# Side-chain replacements in a nanobody against glycine cleavage system H protein

The target is glycine cleavage system H protein.

Target sequence: MLKFTAEHEWLKFEGDIATVGITSHAAEQLGDLVFVELPEVGATFAKDGDAATVESVKAASDVYCPLDGEVVEINQAIVDDPSLVNSDPQGAGWFFKLKLSNAADAETLLDEAAYKELIA

Starting nanobody, numbered sequentially rather than by an antibody scheme: EVQLVESGGGLVQPGGSLRLSCAASGFTFSDYHMSWVRQAPGKGLEWIGVIRKSGRAYYNPSLKSLVTISRDNSKNTLYLQMNSLRAEDTATYYCARVPRSPRGGFRIGEKIWGQGTTVTVSS

All structures and outcomes here are computed predictions, and none has been checked by experiment.

## CDR3 beside the target's helix

The first variant changes binder isoleucine 108 to valine and glycine 109 to leucine. Ile108 rests against target Ala26, Gln29 and Leu30 on a helix, while Gly109 forms a backbone-to-backbone hydrogen bond with target Ala60. This mutant should bind the target more avidly than the starting design, so it becomes the current lead.

Val108 keeps target Gln29 and Leu30, and Leu109 keeps the backbone bond. Binder Ser101 gains a hydrogen bond to target Ser61, while binder Trp47 loses one to target Glu55. Replacing a flexible glycine may steady the loop, but the two effects cannot be separated.

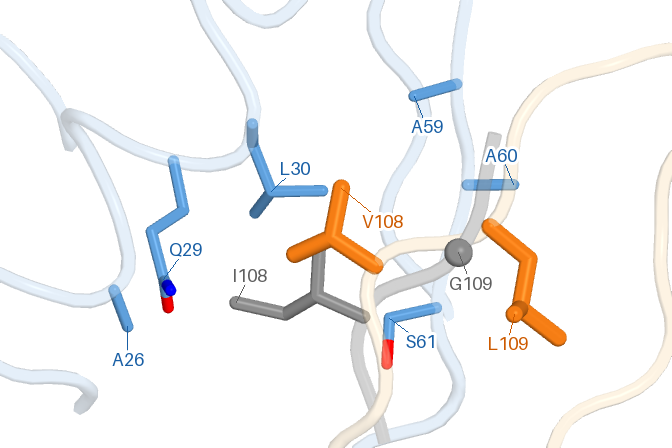
Isoleucine 108 to valine and glycine 109 to leucine near target Ala26, Gln29, Leu30 and Ala60, with old side chains gray, new ones orange and target residues blue. Each close-up shows one of several predicted models, with close polar atoms joined by dashes; the description keeps to bonds found in a majority of the models.

Next come binder valine 98 to asparagine and valine 108 to serine. Val98 lies against target Glu55, and Val108 against target Gln29 and Leu30. The predicted call is essentially no effect on binding, and the current lead stays.

Asn98 hydrogen-bonds to target Glu55 and touches Ala60, whereas Ser108 makes no lasting contact. The new polar interaction may offset the lost packing on the helix.

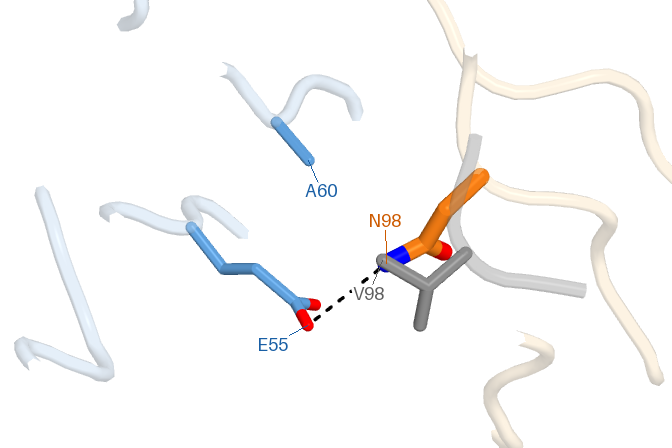
Valine 98 to asparagine beside target Glu55 and Ala60.

## Around target Glu37 and Tyr64

This variant combines arginine 52 to tyrosine in CDR2 with proline 102 to glutamate in CDR3. Arg52 forms a salt bridge with target Glu37, and the Pro102 backbone hydrogen-bonds to target Tyr64. Relative to the current lead, the pair is predicted to be highly detrimental to binding.

Tyr52 lies against target Phe35 and hydrogen-bonds to Glu37, while Glu102 only grazes target Tyr64. Losing proline may loosen the loop, and glutamate may be unwelcome on this acidic target, although the tyrosine could also contribute.

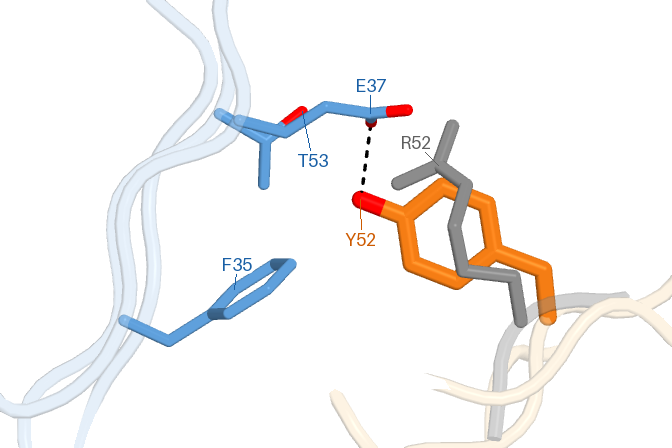
Arginine 52 to tyrosine beside target Phe35, Glu37 and Thr53.

Glycine 105 to tryptophan alters a CDR3 position that just brushes target Glu7 and Tyr64. The computed outcome is a gain in binding, and Trp105 joins the current lead.

The tryptophan itself only skims target Glu7, Ser61, Asp62 and Tyr64, but its neighbors adjust. Binder Ser101 switches its hydrogen bond from target Ser61 to Asp62, binder Arg103 settles against target Tyr64, and the binder's Phe106 backbone bonds to target Glu7. Binder Pro102 loses its backbone bond. The benefit therefore seems to come from reshaping the loop more than from burying the new ring.

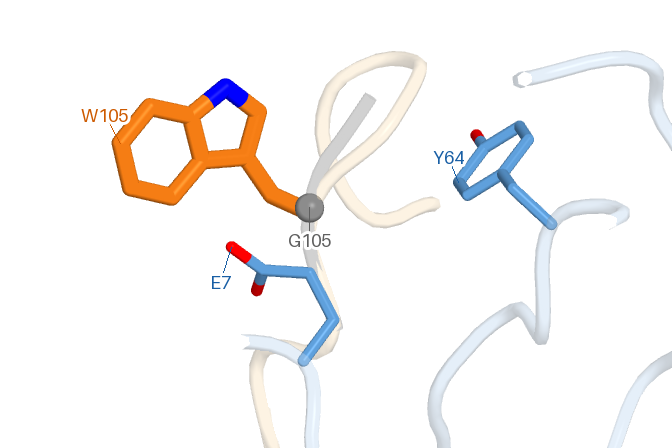
Glycine 105 to tryptophan beside target Glu7 and Tyr64.

The next pair is binder arginine 52 to leucine and arginine 100 to lysine. In the current lead, Arg52 forms salt bridges with target Glu37 and Glu55, hydrogen-bonds to Thr53 and touches Phe35. Arg100, in CDR3, pairs with target Asp50 and Asp62. Given these replacements, the model expects diminished binding, and the pair is not kept.

Leu52 rests on target Phe35 and Glu37, while Lys100 scarcely reaches target Asp62. Both positions lose their salt bridges. Lysine preserves the charge but may lack the reach and forked geometry that let arginine engage both aspartates.

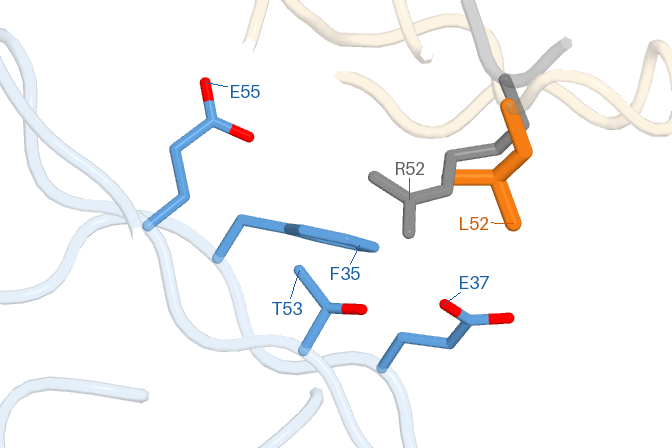
Arginine 52 to leucine among target Phe35, Glu37, Thr53 and Glu55.

Binder arginine 52 to leucine now comes with histidine 33 to asparagine in CDR1. Arg52 has the contacts just described, and His33 has no stable partner on the target. This mutant should bind more avidly than the current lead, according to the model, and both replacements are carried forward.

Leu52 again lies on target Phe35 and Glu37, and Asn33 supplies a hydrogen bond to that glutamate. Binder Trp47 regains its bond to target Glu55, and binder Tyr58 reaches target Val79. Plausibly the work is now divided, with leucine covering the aromatic ring and asparagine satisfying the carboxylate. The contrast with the previous variant could reflect adding Asn33, retaining Arg100, or both.

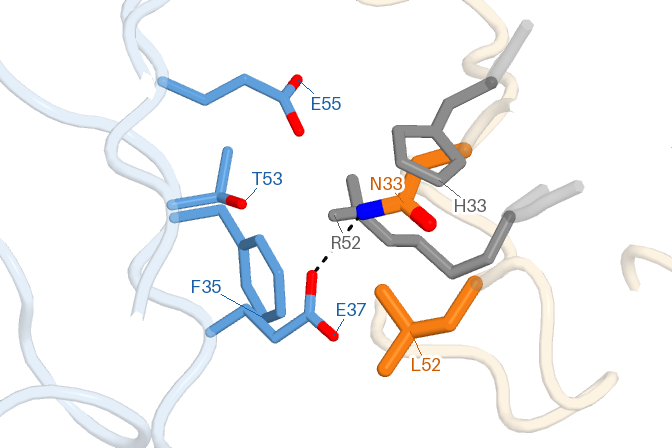
Arginine 52 to leucine and histidine 33 to asparagine near target Phe35, Glu37, Thr53 and Glu55.

## CDR3 along the target's Val57 loop and His8 patch

Here binder arginine 103 goes to aspartate and lysine 111 to leucine. Arg103 hydrogen-bonds to the backbone of target Asp48 and leans on Tyr64. Lys111 forms a salt bridge with target Glu55, bonds to the backbone of Ser56, Val57 and Lys58, and lies along that loop. The predicted call is sharply reduced binding.

The model cannot place this variant reliably, so there are no new contacts to read. Leucine cannot supply lysine's charge or side-chain hydrogen bonds, and aspartate brings negative charge near target Asp48. Either could explain the loss.

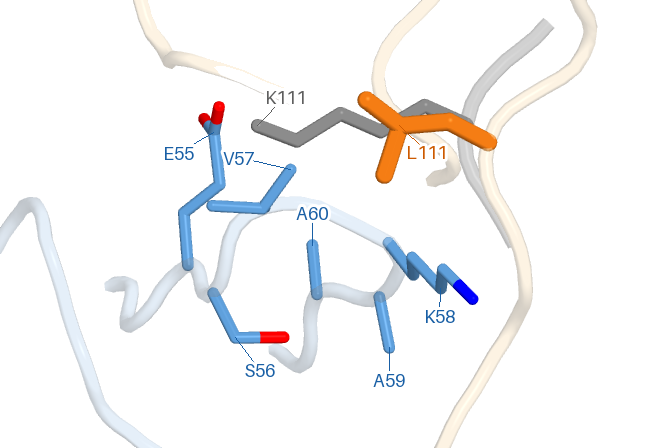
Lysine 111 to leucine beside target Glu55 through Ala60.

Binder phenylalanine 106 to valine is paired with glutamate 110 to isoleucine. Phe106 nestles among target Glu7, His8, Ala26, Leu30, Ser61 and Val63, whereas Glu110 only brushes target Lys58 and Ala59. The pair is predicted to be very detrimental to binding relative to the current lead.

No dependable complex emerges. Valine is probably too small for the space the ring fills, which makes it the stronger suspect, though it is not tested alone.

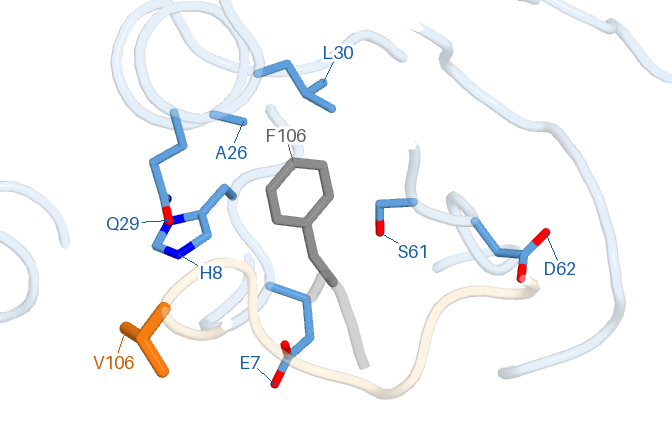
Phenylalanine 106 to valine, with the variant laid onto the earlier design's pose, near target Glu7, His8, Ala26, Leu30 and Ser61.

Another variant takes binder glycine 104 to leucine and lysine 111 to arginine. Gly104 lightly touches target Glu7, Asp48 and Tyr64, and Lys111 holds target Glu55 and the adjoining loop. The modelled outcome is a large loss of binding.

The binding geometry is again uncertain. Arginine's broader tip may not fit where lysine's compact ammonium group sits, or the loop may need glycine at 104 to turn.

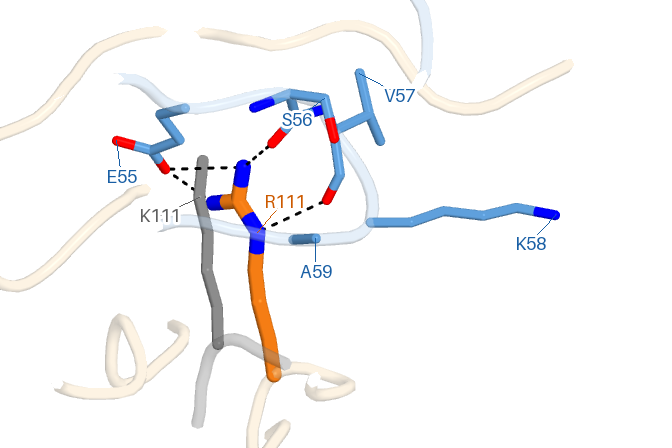
Lysine 111 to arginine beside target Glu55 through Ala59.

Binder phenylalanine 106 to valine returns, this time with valine 108 to threonine. Phe106 fills the patch around target His8 and Leu30, and Val108 touches target Gln29 and Leu30. Given this pair, the model expects greatly diminished binding.

It finds no convincing placement for the nanobody. Both Val106 variants fare badly with different partners, which strengthens the inference that the ring matters.

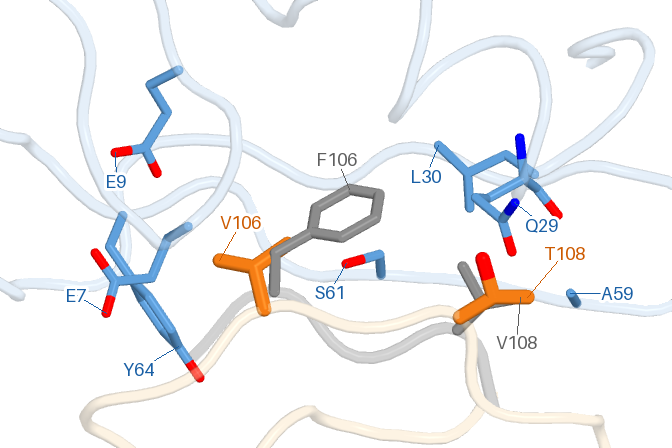
Phenylalanine 106 to valine and valine 108 to threonine near target Glu7, Gln29, Leu30 and Ser61.

## The target's strands at Ala60 and Phe35

Binder leucine 109 to arginine changes a residue whose contact is a main-chain hydrogen bond with target Ala60. By prediction, this mutant should bind far less avidly than the current lead.

Arg109 preserves that bond, but more distant contacts disappear: binder Asn33 and Leu52 let go of target Glu37, and binder Tyr58 leaves target Val79. The local contacts do not explain the loss. Perhaps leucine supports the loop's conformation in a way a charged side chain cannot.

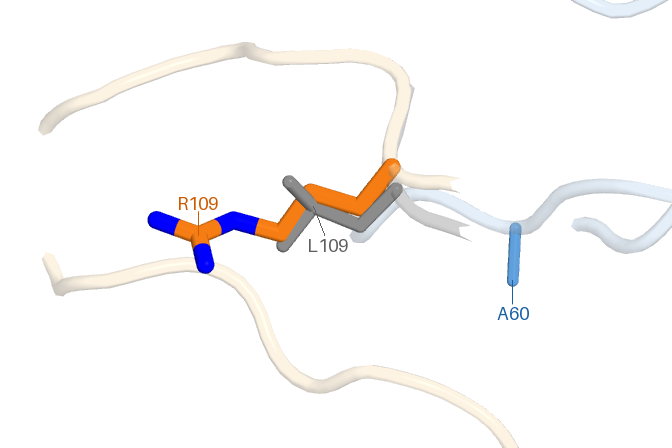
Leucine 109 to arginine beside target Ala60.

Next are valine 50 to leucine in CDR2 and arginine 107 to glutamate in CDR3. Val50 touches target Phe35, and the Arg107 backbone bonds to target Ser61. The predicted call is much weaker binding.

Both new residues retain those contacts, yet the same interactions with target Glu37 and Val79 vanish. A bulkier leucine might nudge the binder aside, or the charge reversal might repel the acidic target. The contacts do not settle which.

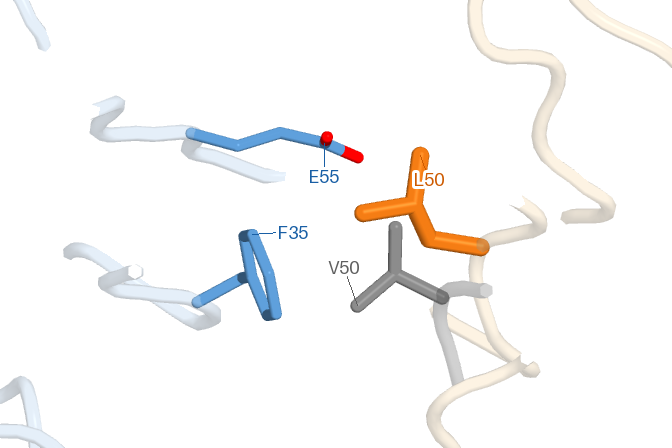
Valine 50 to leucine beside target Phe35 and Glu55.

## The target's His8 and Glu37 patches

This variant changes binder arginine 103 to lysine and phenylalanine 106 to lysine. Arg103 engages target Asp48 and Tyr64, while Phe106 occupies the His8 patch. Relative to the current lead, the pair is expected to be severely detrimental to binding.

Lys103 maintains and extends the contacts with target Asp48 and Tyr64, but Lys106 merely grazes target His8. The contacts with target Glu37 and Val79 slip again. Position 106 is the likelier cause, since a flexible, charged chain is a poor substitute for a ring against leucine and valine.

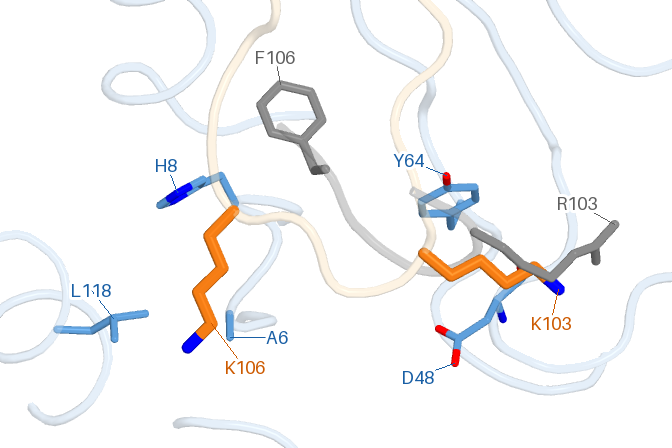
Phenylalanine 106 to lysine and arginine 103 to lysine, with the old binder laid onto the new pose, near target His8, Asp48 and Tyr64.

Binder leucine 52 to arginine restores the starting residue while keeping Asn33. Leu52 sits against target Phe35 and Glu37. The computed outcome is a loss of binding, so leucine stays.

Arg52 recovers its salt bridge to target Glu37 and its hydrogen bond to Thr53. However, binder Asn33, Trp47 and Tyr58 lose their links to target Glu37, Glu55 and Val79, respectively. This single replacement shows that the model prefers leucine when Asn33 is present, possibly because arginine competes for the same carboxylate.

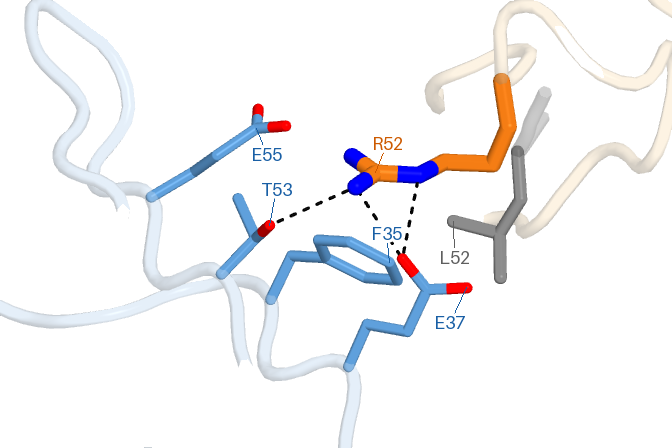
Leucine 52 to arginine among target Phe35, Glu37, Thr53 and Glu55.

Binder proline 102 to methionine comes with phenylalanine 106 to leucine. Pro102 only skims target Tyr64, while Phe106 spans the patch from target His8 to Leu30 and Val63. Given these replacements, the model expects binding to be much diminished.

No reliable bound arrangement is found. Hydrophobicity alone may be insufficient at 106, although losing proline's rigidity could also be responsible.

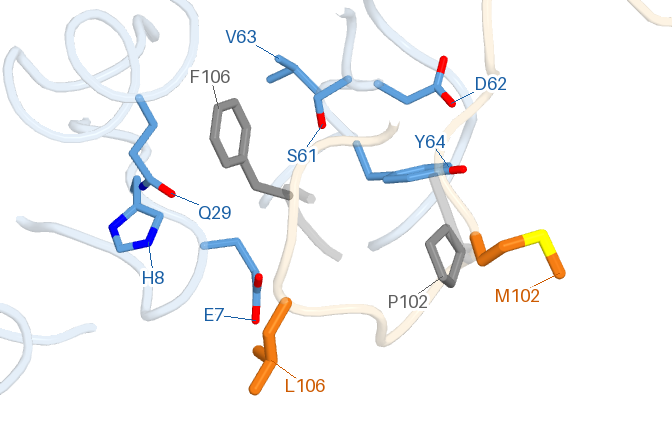
Phenylalanine 106 to leucine and proline 102 to methionine, with the variant laid onto the earlier design's pose, near target Glu7, His8, Val63 and Tyr64.

## The whole interface

The best design carries histidine 33 to asparagine, arginine 52 to leucine, glycine 105 to tryptophan, isoleucine 108 to valine and glycine 109 to leucine. It is predicted to bind far better than the start, with a confidently modelled interface.

Final sequence: EVQLVESGGGLVQPGGSLRLSCAASGFTFSDYNMSWVRQAPGKGLEWIGVILKSGRAYYNPSLKSLVTISRDNSKNTLYLQMNSLRAEDTATYYCARVPRSPRGWFRVLEKIWGQGTTVTVSS

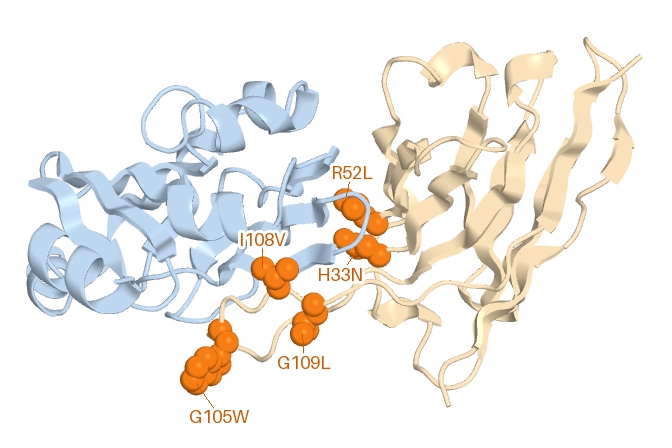
The whole final complex, with the target pale blue, the binder pale orange and side chains that differ from the start as orange spheres.

The predictions favor a CDR3 anchored by an aromatic Phe106 in the target's His8 patch and by Lys111 against target Glu55 and the following loop. Between them, the binder's backbone bonds to target Ala60 and Ser61, a small hydrophobic Val108 meets the helix, and leucine is preferred to arginine at 109. Binder Trp105 and Pro102 probably help shape the loop, while a basic residue at 103 suits target Asp48 and Tyr64.

Around target Phe35, the predictions favor hydrophobic cover from binder Trp47, Val50, Leu52 and Tyr58, with Asn33 as a neutral hydrogen-bond donor to target Glu37. Framework Leu45 and Trp113 cover target Val57.

They argue against removing the ring at binder position 106, replacing Lys111, or putting acidic residues at 102, 103 or 107, although all of that evidence comes from paired replacements. They also disfavor arginine at 52 alongside Asn33, where the added salt bridge appears to cost more than it contributes.